Student: The target is a type II TA system antitoxin MqsA family protein from Dorea.
Target sequence: MKDTYRKKEGFLTSSDIRNIREKYGISQSDLCMLLGWGGKTITRYESHQVQDKAHDTILKKIDQDLEWFLSLLNDAKDNISSEAYRKYLETATTLYEEDQGLSRLCLRRRKIF
Starting binder: PLERYLRLAARRASRRMARRIRRLVEMKLENAGDPAFFDLLMRILARRLEPHFSEEEIERFLDAVEEAAQ

Folding the sequences together gives this model.
């Protein structure tokens, strides 16, 4: 019922929101931390609550903008566990490699990796 | 040096892209001790410079970032 409303208004469905979060491999609470949202907000959107338009726009943006996700992760790294931070960084690296490929210059400079 | 390349980026790219390039450089310098993050940011930065700089210019830009990070 609520996903029918979301589709009609052009909003992300509960499954869409879960898929975005799971793409980044980030917990519901840590994603809230990155976005500056209340700690249960993502949990509610993935279950029963329809997001408002402002949050819908933000979720669409973070889905499409890996660099913004990295900026948010960098700003929040002291507020999440080191183990979670490393996991999210590894996942973001894999997503970048799958989506964009490597720059020719970075391939020539692979000594860093 | 690095400041010269950042100014050049600001002249060649849109205002929004120049801000993004500067943010990438800042994050690299903040993470100099984290090889995995540093390398990812280097890759992203090189990609963002490609429309605005020659390969040779990008190499010098990246060298300047690496030197500043040490």
């Amino acid at each position: 019922m609520k996903d029918t409303y979301r589709k009609k208004e052009g909003f992300l469905t509960s499954s869409d929101i879960r898929n975005i979060r799971e793409k980044y491999g980030i917990s519901q609470s840590d994603l809230c931390m990155l976005l500056g949202w209340g700690g249960k907000t993502i949990t509610r959107y993935e279950s029963h609550q329809v997001q408002d338009k402002a949050h819908d726009t933000i979720l669409k943006k973070i889905d499409q903008d890996l660099e913004w996700f990295l900026s948010l992760l960098n700003d929040a790294k002291d507020n999440i566990s080191s183990e979670a931070y490393r996991k999210y960084l590894e996942t973001a690296t894999t997503l970048y490699e799958e989506d964009q490929g490597l720059s020719r210059l970075c391939l020539r400079r692979r000594k860093i990796f | 040096p690095l400041e010269r390349y950042l100014r050049l980026a600001a002249r060649r790219a849109s205002r929004r892209m120049a801000r993004r390039i500067r943010r990438l450089v800042e994050m690299k310098l903040e993470n100099a001790g984290d090889p995995a993050f540093f390398d990812l940011l280097m890759r992203i930065l090189a990609r963002r410079l490609e429309p605005h700089f020659s390969e040779e210019e990008i190499e010098r830009f990246l060298d300047a970032v690496e030197e500043a990070a040490q």
Every structure and every binding result we discuss is a computer prediction, not a laboratory measurement.

Student: The first candidate changes Pro1 to Ser and Asp39 to Asn in the binder. Pro1, in a loop, has no steady contact with the target, while Asp39, in helix 3, packs against target Phe113. What's the verdict on the pair?

Tutor: Neutral. Predicted binding is about the same, so the parent stays as it is. Ser1 still touches nothing steadily, and Asn39 keeps only a faint contact with Phe113. Binder Arg47 gains a hydrogen bond to the backbone of target Gly101. Asn is close to Asp in size but uncharged, so the charge at 39 may matter little.

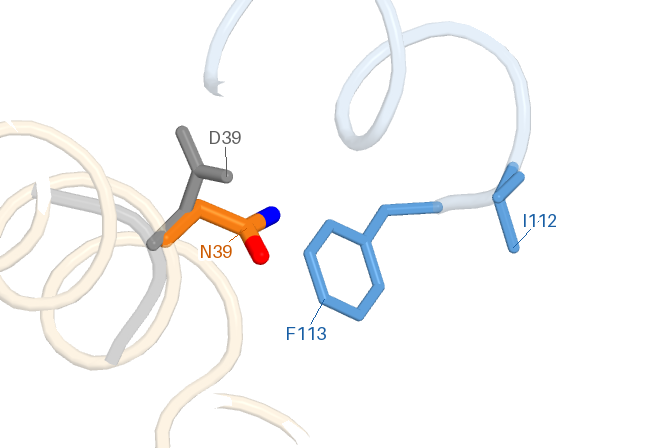
Binder Asp39 to Asn beside target Ile112 and Phe113, with the old side chain gray, the new one orange and the target's residues blue. Here and below, any dashes link polar atoms that lie close in one sampled model; a bond that most other predictions lack is treated as absent in the text.

Student: Now Asp34 to Ser and Glu59 to Ala. In the parent, Asp34, in a loop, forms a salt bridge with target Arg86, and Glu59, in helix 4, forms one with target Arg109. Following both changes, how does the binder compare with the parent?

Tutor: It is predicted to bind worse, and neither change is kept. The model doesn't place this candidate confidently, so its new contacts can't be read. Neither Ser nor Ala carries a charge, so losing two salt bridges at once is a possible reason, but the two losses can't be separated.

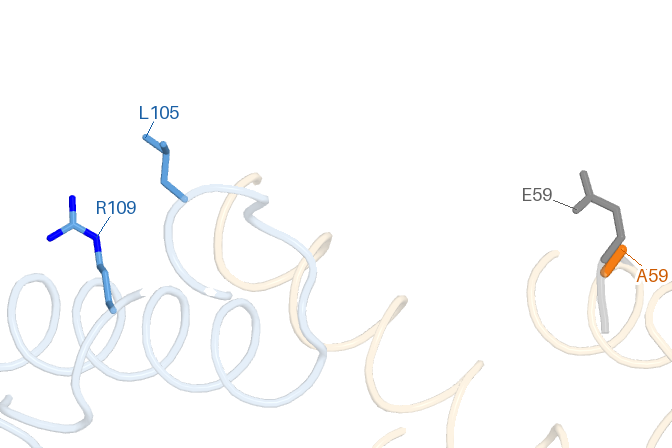
Binder Glu59 to Ala near target Leu105 and Arg109.

Student: Suppose Met27 to Gln, Leu40 to Met and Glu55 to Gln were introduced together. Met27, in helix 2, packs on target Ser71 and Asn74. Leu40, in helix 3, packs on target Leu70, Thr93 and Tyr96. Glu55, in helix 4, lies against target Leu105. What would happen to binding?

Tutor: It would probably weaken a great deal, and the parent stands. Again there is no trustworthy pose to inspect. One plausible contributor is Gln27, which puts a polar side chain where a nonpolar one was packing, but three changes arrive together and none can be singled out.

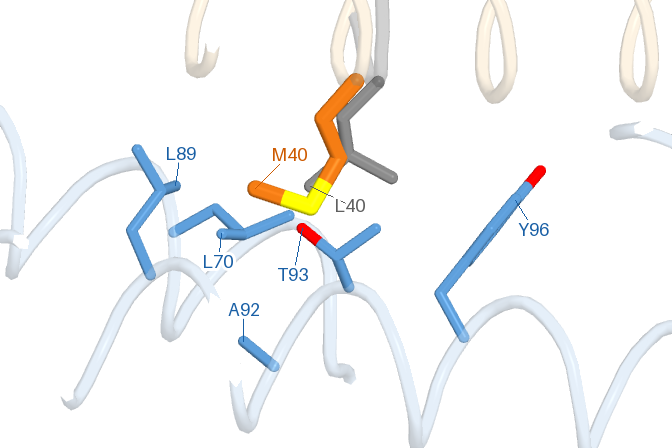
Binder Leu40 to Met among target Leu70, Leu89, Ala92, Thr93 and Tyr96.

Student: The next candidate has Asn31 to Glu, Ile58 to Trp and Glu59 to Arg. Asn31, in helix 2, hydrogen-bonds to target Asn74 and Lys77. In helix 4, Ile58 packs on target Leu105 and Glu59 pairs with target Arg109. Does this variant retain less affinity than the parent?

Tutor: Yes, far less by prediction, so all three changes are dropped. The modelled complex is too uncertain to show what replaces the old contacts. Arg59 would bring a positive charge towards the positive Arg109, which may hurt, though the other two changes could be just as responsible.

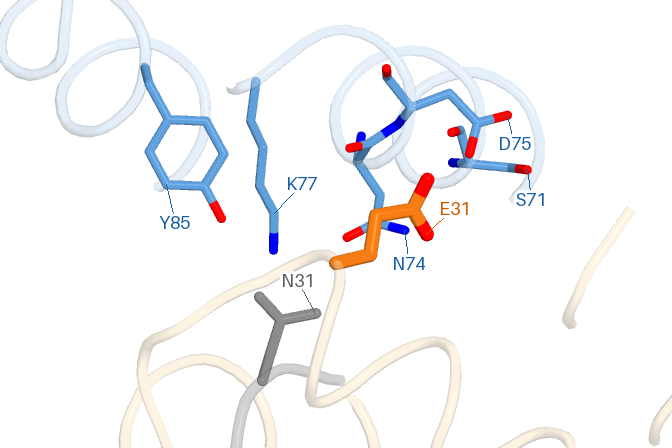
Binder Asn31 to Glu, laid onto the earlier design's pose, near target Ser71, Asn74, Asp75, Lys77 and Tyr85.

Student: What's the verdict on Asp39 to Tyr with Glu50 to Asp? Both sit in helix 3, where Asp39 packs on target Phe113 and Glu50 hydrogen-bonds to target Ser103.

Tutor: Unfavourable, with much weaker predicted binding, and the parent is unchanged. No reliable placement comes out of the model. Tyr is far bulkier than Asp, so crowding at 39 is one possibility, but the shorter Asp50 could also be to blame.

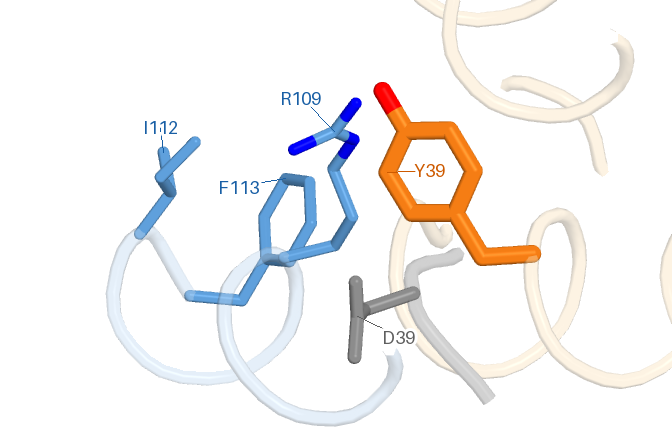
Binder Asp39 to Tyr near target Arg109, Ile112 and Phe113.

Student: Take Phe37 to Trp and His52 to Tyr. Phe37, in helix 3, packs on target Leu70, Asn74, Tyr85 and Leu89. His52, in a loop, has no steady contact. Following these changes, how does the binder compare with the parent?

Tutor: It is predicted to bind far better, and this candidate, with Trp37 and Tyr52, becomes the new parent. Trp37 keeps all four packing contacts and adds a hydrogen bond to Tyr85, while Met27 now also packs on Leu70. Trp is larger than Phe and has a polar N-H, which may explain the added contact. Tyr52 touches nothing steadily, but the gain still belongs to the pair.

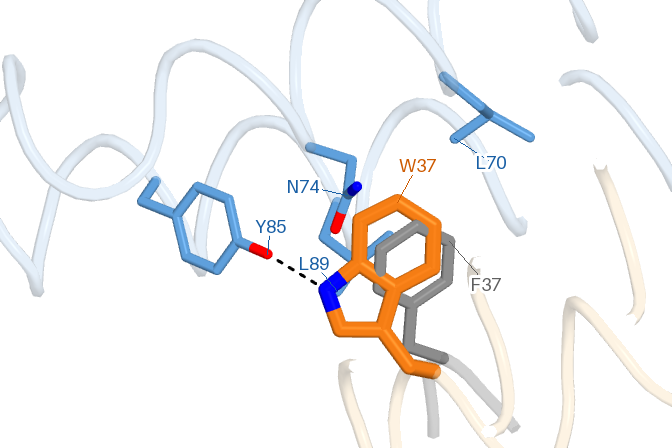
Binder Phe37 to Trp among target Leu70, Asn74, Tyr85 and Leu89.

Student: Suppose Glu30 to Gln, Met42 to Val and Ile44 to Val were introduced. Glu30, in helix 2, hydrogen-bonds to target Asn74. In helix 3, Met42 has no steady contact and Ile44 packs on target Glu67 and Tyr96.

Tutor: Probably little change at all, so the parent stays. Gln30 keeps the bond to Asn74, Val44 keeps both of its partners, and Val42 now packs on target Arg109. Binder Arg48 also packs on Glu67, and Glu59 on Leu105. The replacements at 30 and 44 are chemically mild, which probably explains the level result.

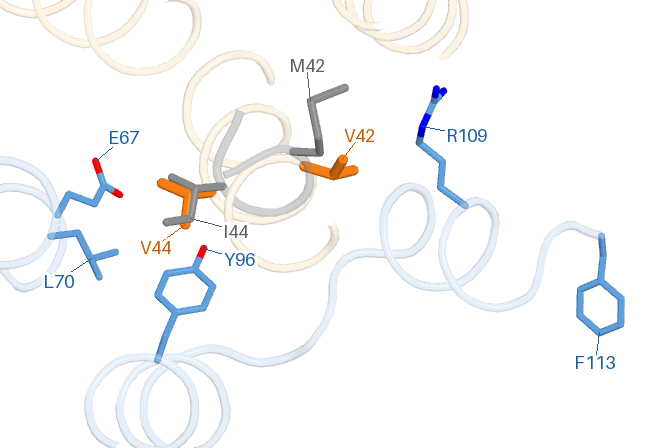
Binder Ile44 to Val and Met42 to Val near target Glu67, Leu70, Tyr96, Arg109 and Phe113.

Student: Here is a single change, Asn31 to Val in helix 2. Asn31 hydrogen-bonds to target Asn74 and Lys77. Does the variant retain less affinity than the parent?

Tutor: Yes, it is predicted to retain far less, and Asn31 stays. Val31 makes only glancing contact with Asn74 and Lys77. Met27 loses its packing on Leu70 and Asn74, and binder Glu30 ends up near target Asp75, negative beside negative. The likely reason is that Val's side chain cannot hydrogen-bond. With nothing else altered, the loss belongs to this change.

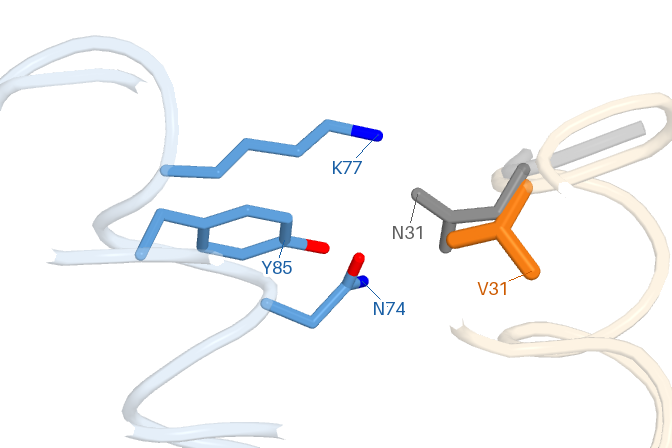
Binder Asn31 to Val near target Asn74, Lys77 and Tyr85.

Student: What's the verdict on Leu24 to Ile, Ile44 to Thr and Arg48 to Asn? Leu24, in helix 2, only grazes target Glu67. In helix 3, Ile44 packs on Glu67 and Tyr96, and Arg48 forms a salt bridge with Glu67.

Tutor: Unfavourable, with far weaker predicted binding; none is kept. Ile24 loses its slight contact, Thr44 no longer reaches Tyr96, and Asn48 has a hydrogen bond to Glu67 in place of the salt bridge. Binder Arg16 also comes near target Lys61, two positive charges together. Less nonpolar packing and less charge pairing may both contribute, in shares we can't divide.

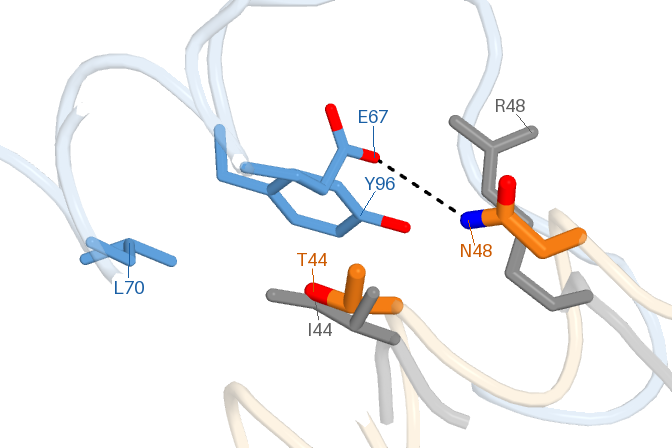
Binder Ile44 to Thr and Arg48 to Asn near target Glu67, Leu70 and Tyr96.

Student: Another single change: Met42 to Gln in helix 3, where Met42 has no steady contact. How does this binder compare with the parent?

Tutor: It is predicted to bind better, so Gln42 joins Trp37 and Tyr52 in the new parent. Gln42 itself still makes no steady contact. Elsewhere Trp37 begins packing on target Leu73, while Met27 lets go of Leu70. The gain belongs to this change, but the contacts don't explain it.

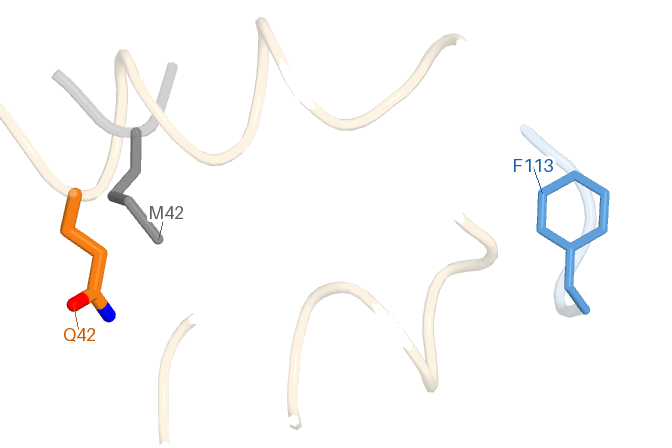
Binder Met42 to Gln near target Phe113.

Student: Suppose Asp34 to Gln and Ser54 to Tyr were introduced. Both are loop positions. Asp34 forms the salt bridge with target Arg86, and Ser54 has no steady contact.

Tutor: Binding would probably weaken, and the parent holds. Neither Gln34 nor Tyr54 finds a steady partner, and the whole pose shifts. The salt bridge is gone, but the contacts don't show whether that, Tyr54 or the shift matters most.

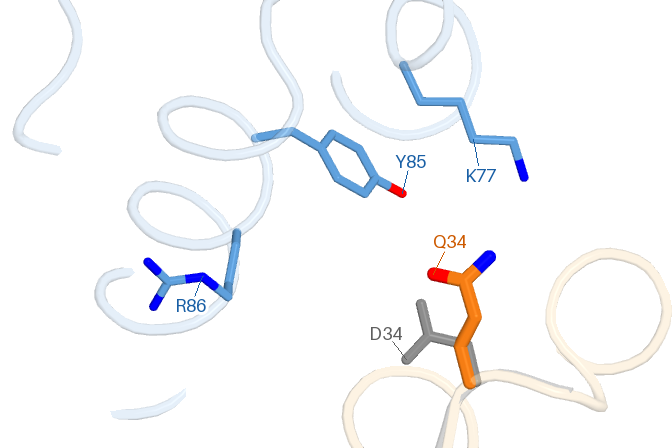
Binder Asp34 to Gln near target Lys77, Tyr85 and Arg86.

Student: Next come Arg20 to Glu, Met27 to Ala and Arg48 to Gln. Arg20, in helix 2, forms salt bridges with target Asp65 and Glu67, though it also sits near the like-charged Lys61. Met27 packs on Ser71 and Asn74, and Arg48 pairs with Glu67. Does this variant retain less affinity?

Tutor: Yes, far less by prediction, and the parent keeps all three residues. The model offers no dependable pose. Glu20 would set a negative charge facing Asp65 and Glu67, a likely source of repulsion, but the other two changes also remove parent contacts.

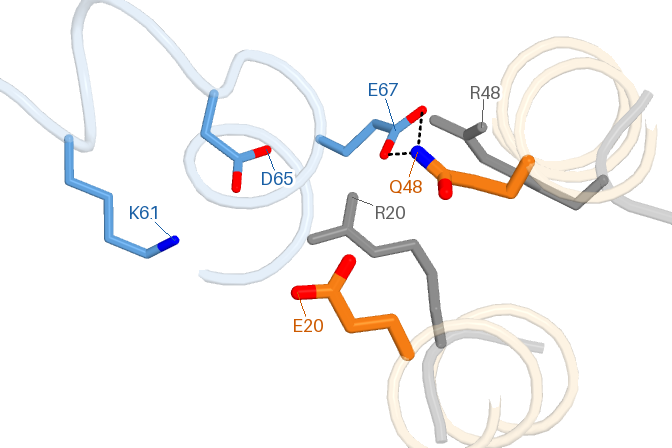
Binder Arg20 to Glu and Arg48 to Gln near target Lys61, Asp65 and Glu67.

Student: What's the verdict on Met27 to Thr alone, given that Met27 packs on target Ser71 and Asn74?

Tutor: Unfavourable, with weaker predicted binding, so Met27 remains. Thr27 still packs on Asn74 but loses Ser71. The pose shifts, and Trp37 no longer packs on Leu73. Thr is smaller and more polar than Met, so it probably fills this spot less well.

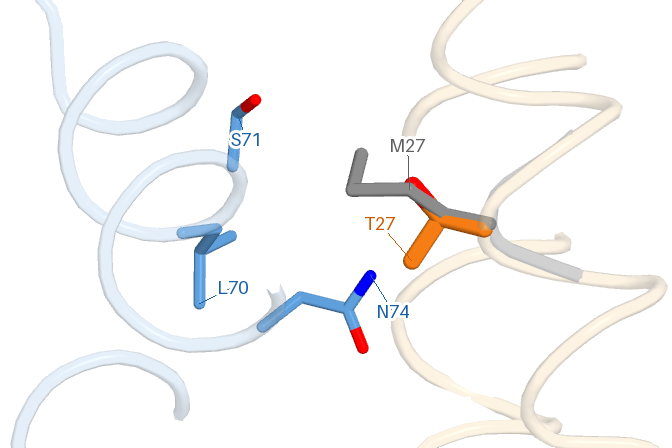
Binder Met27 to Thr near target Leu70, Ser71 and Asn74.

Student: Now Lys28 to Met, Trp37 to Met and Ile58 to Thr. Lys28, in helix 2, and Ile58, in helix 4, have no steady contact in the parent. Trp37 packs on target Leu70, Leu73, Asn74, Tyr85 and Leu89 and hydrogen-bonds to Tyr85. How does the result compare with the parent?

Tutor: It is predicted to bind better, and all three changes enter the new parent. Met37 keeps only Leu70 and Leu89, Met28 and Thr58 touch nothing steadily, and the pose shifts. Asp34 gains a hydrogen bond to Tyr85, while Arg23 loses one to the backbone of Ser71. Fewer contacts at 37 don't explain a gain, and no single change can claim it.

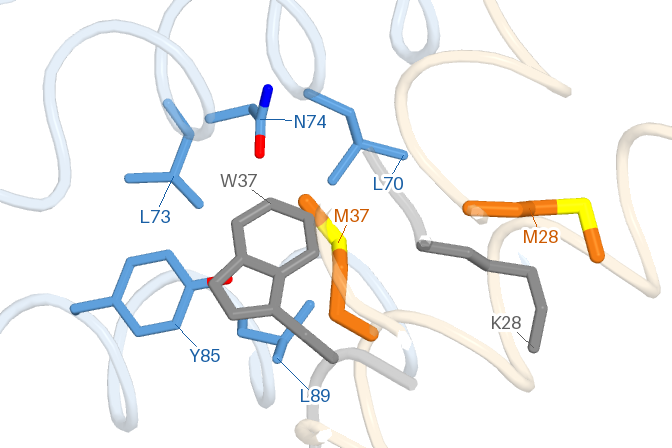
Binder Trp37 to Met and Lys28 to Met near target Leu70, Leu73, Asn74, Tyr85 and Leu89.

Student: Suppose Gln42 to Ser and Arg47 to His were introduced, both in helix 3. Gln42 has no steady contact, and Arg47 hydrogen-bonds to target Gln100.

Tutor: Probably little change, so the parent stays. Ser42 remains without a steady contact, and His47 keeps the bond to Gln100. Both Arg and His can hydrogen-bond, which may be why the swap is tolerated.

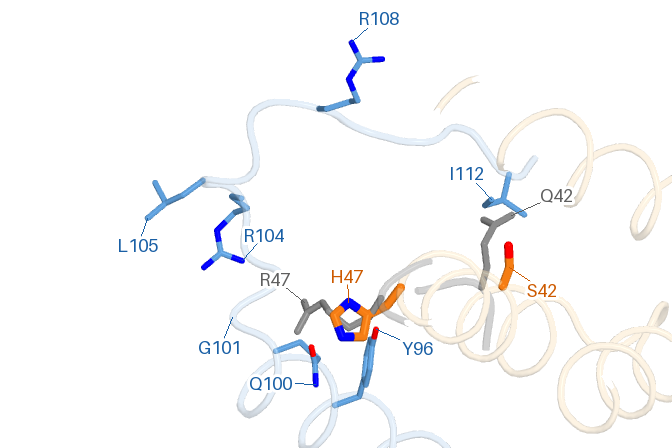
Binder Arg47 to His and Gln42 to Ser near target Tyr96, Gln100, Gly101, Arg104, Leu105, Arg108 and Ile112.

Student: And Asp34 to Ala with Arg43 to Lys? Asp34 now hydrogen-bonds to target Tyr85 and pairs with Arg86. Arg43, in helix 3, packs on target Glu97 and forms a salt bridge with it. Does the variant retain less affinity?

Tutor: No, it is predicted to retain about the same, and the parent is not replaced. Ala34 has no steady contact, while Lys43 keeps the salt bridge but not the packing. Lys carries the same positive charge as Arg, which probably preserves that pairing. Asp34's contacts seem less essential here than they look.

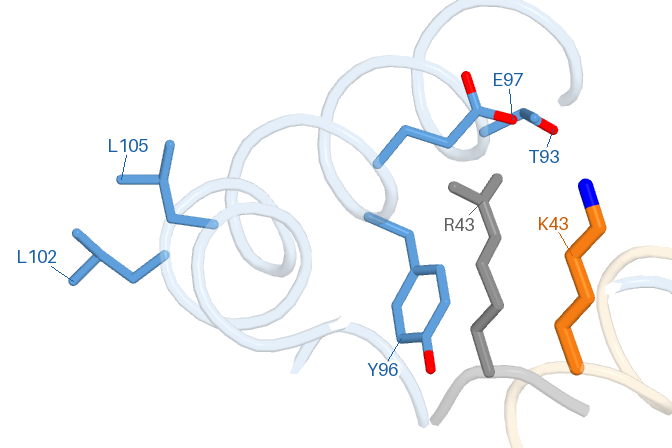
Binder Arg43 to Lys near target Thr93, Tyr96, Glu97, Leu102 and Leu105.

Student: Which design finishes as the best?

Tutor: The parent we now hold, predicted to bind far better than the starting binder. It carries Lys28 to Met, Phe37 to Met, Met42 to Gln, His52 to Tyr and Ile58 to Thr.
Final binder: PLERYLRLAARRASRRMARRIRRLVEMMLENAGDPAMFDLLQRILARRLEPYFSEEETERFLDAVEEAAQ

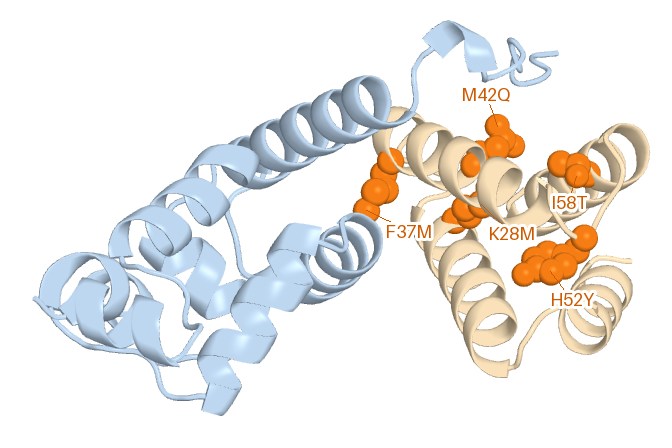
The whole final complex, with the target pale blue, the binder pale orange and the side chains that differ from the start shown as orange spheres.

Student: So what does this target want from a binder?

Tutor: The predictions favor two binder helices, 2 and 3, matching a surface that mixes nonpolar and acidic patches. In helix 2, the clearest lessons come from single changes: keep Asn31, whose polar side chain reaches target Asn74 and Lys77, and keep Met27, a long nonpolar side chain. Position 30 accepts Glu or Gln, both able to bond with Asn74.

In helix 3, position 37 suits a large nonpolar residue against Leu70 and Leu89. Phe, Trp and Met all pack there, though the gains came with other changes. Leu40 and a nonpolar Ile or Val at 44 fit the patch around Tyr96.

Positive charge suits the acidic residues: Arg20 for Asp65 and Glu67, Arg23 for Asp75, Arg or Lys at 43 for Glu97, and Arg48 for Glu67. Arg23 was never varied, and the evidence at 20 and 48 comes from combined changes. Position 47 wants a hydrogen-bonding side chain for Gln100.

Avoid a nonpolar residue at 31 and a small polar one at 27. Be wary of negative charge at 20, Thr at 44 and bulky Tyr at 39, though each was tried only alongside other changes. Asp34 remains unsettled: two combinations that replaced it look weaker, and one looks level. Finally, Gln42 helps in the predictions without touching the target steadily, so a contact list doesn't tell the whole story.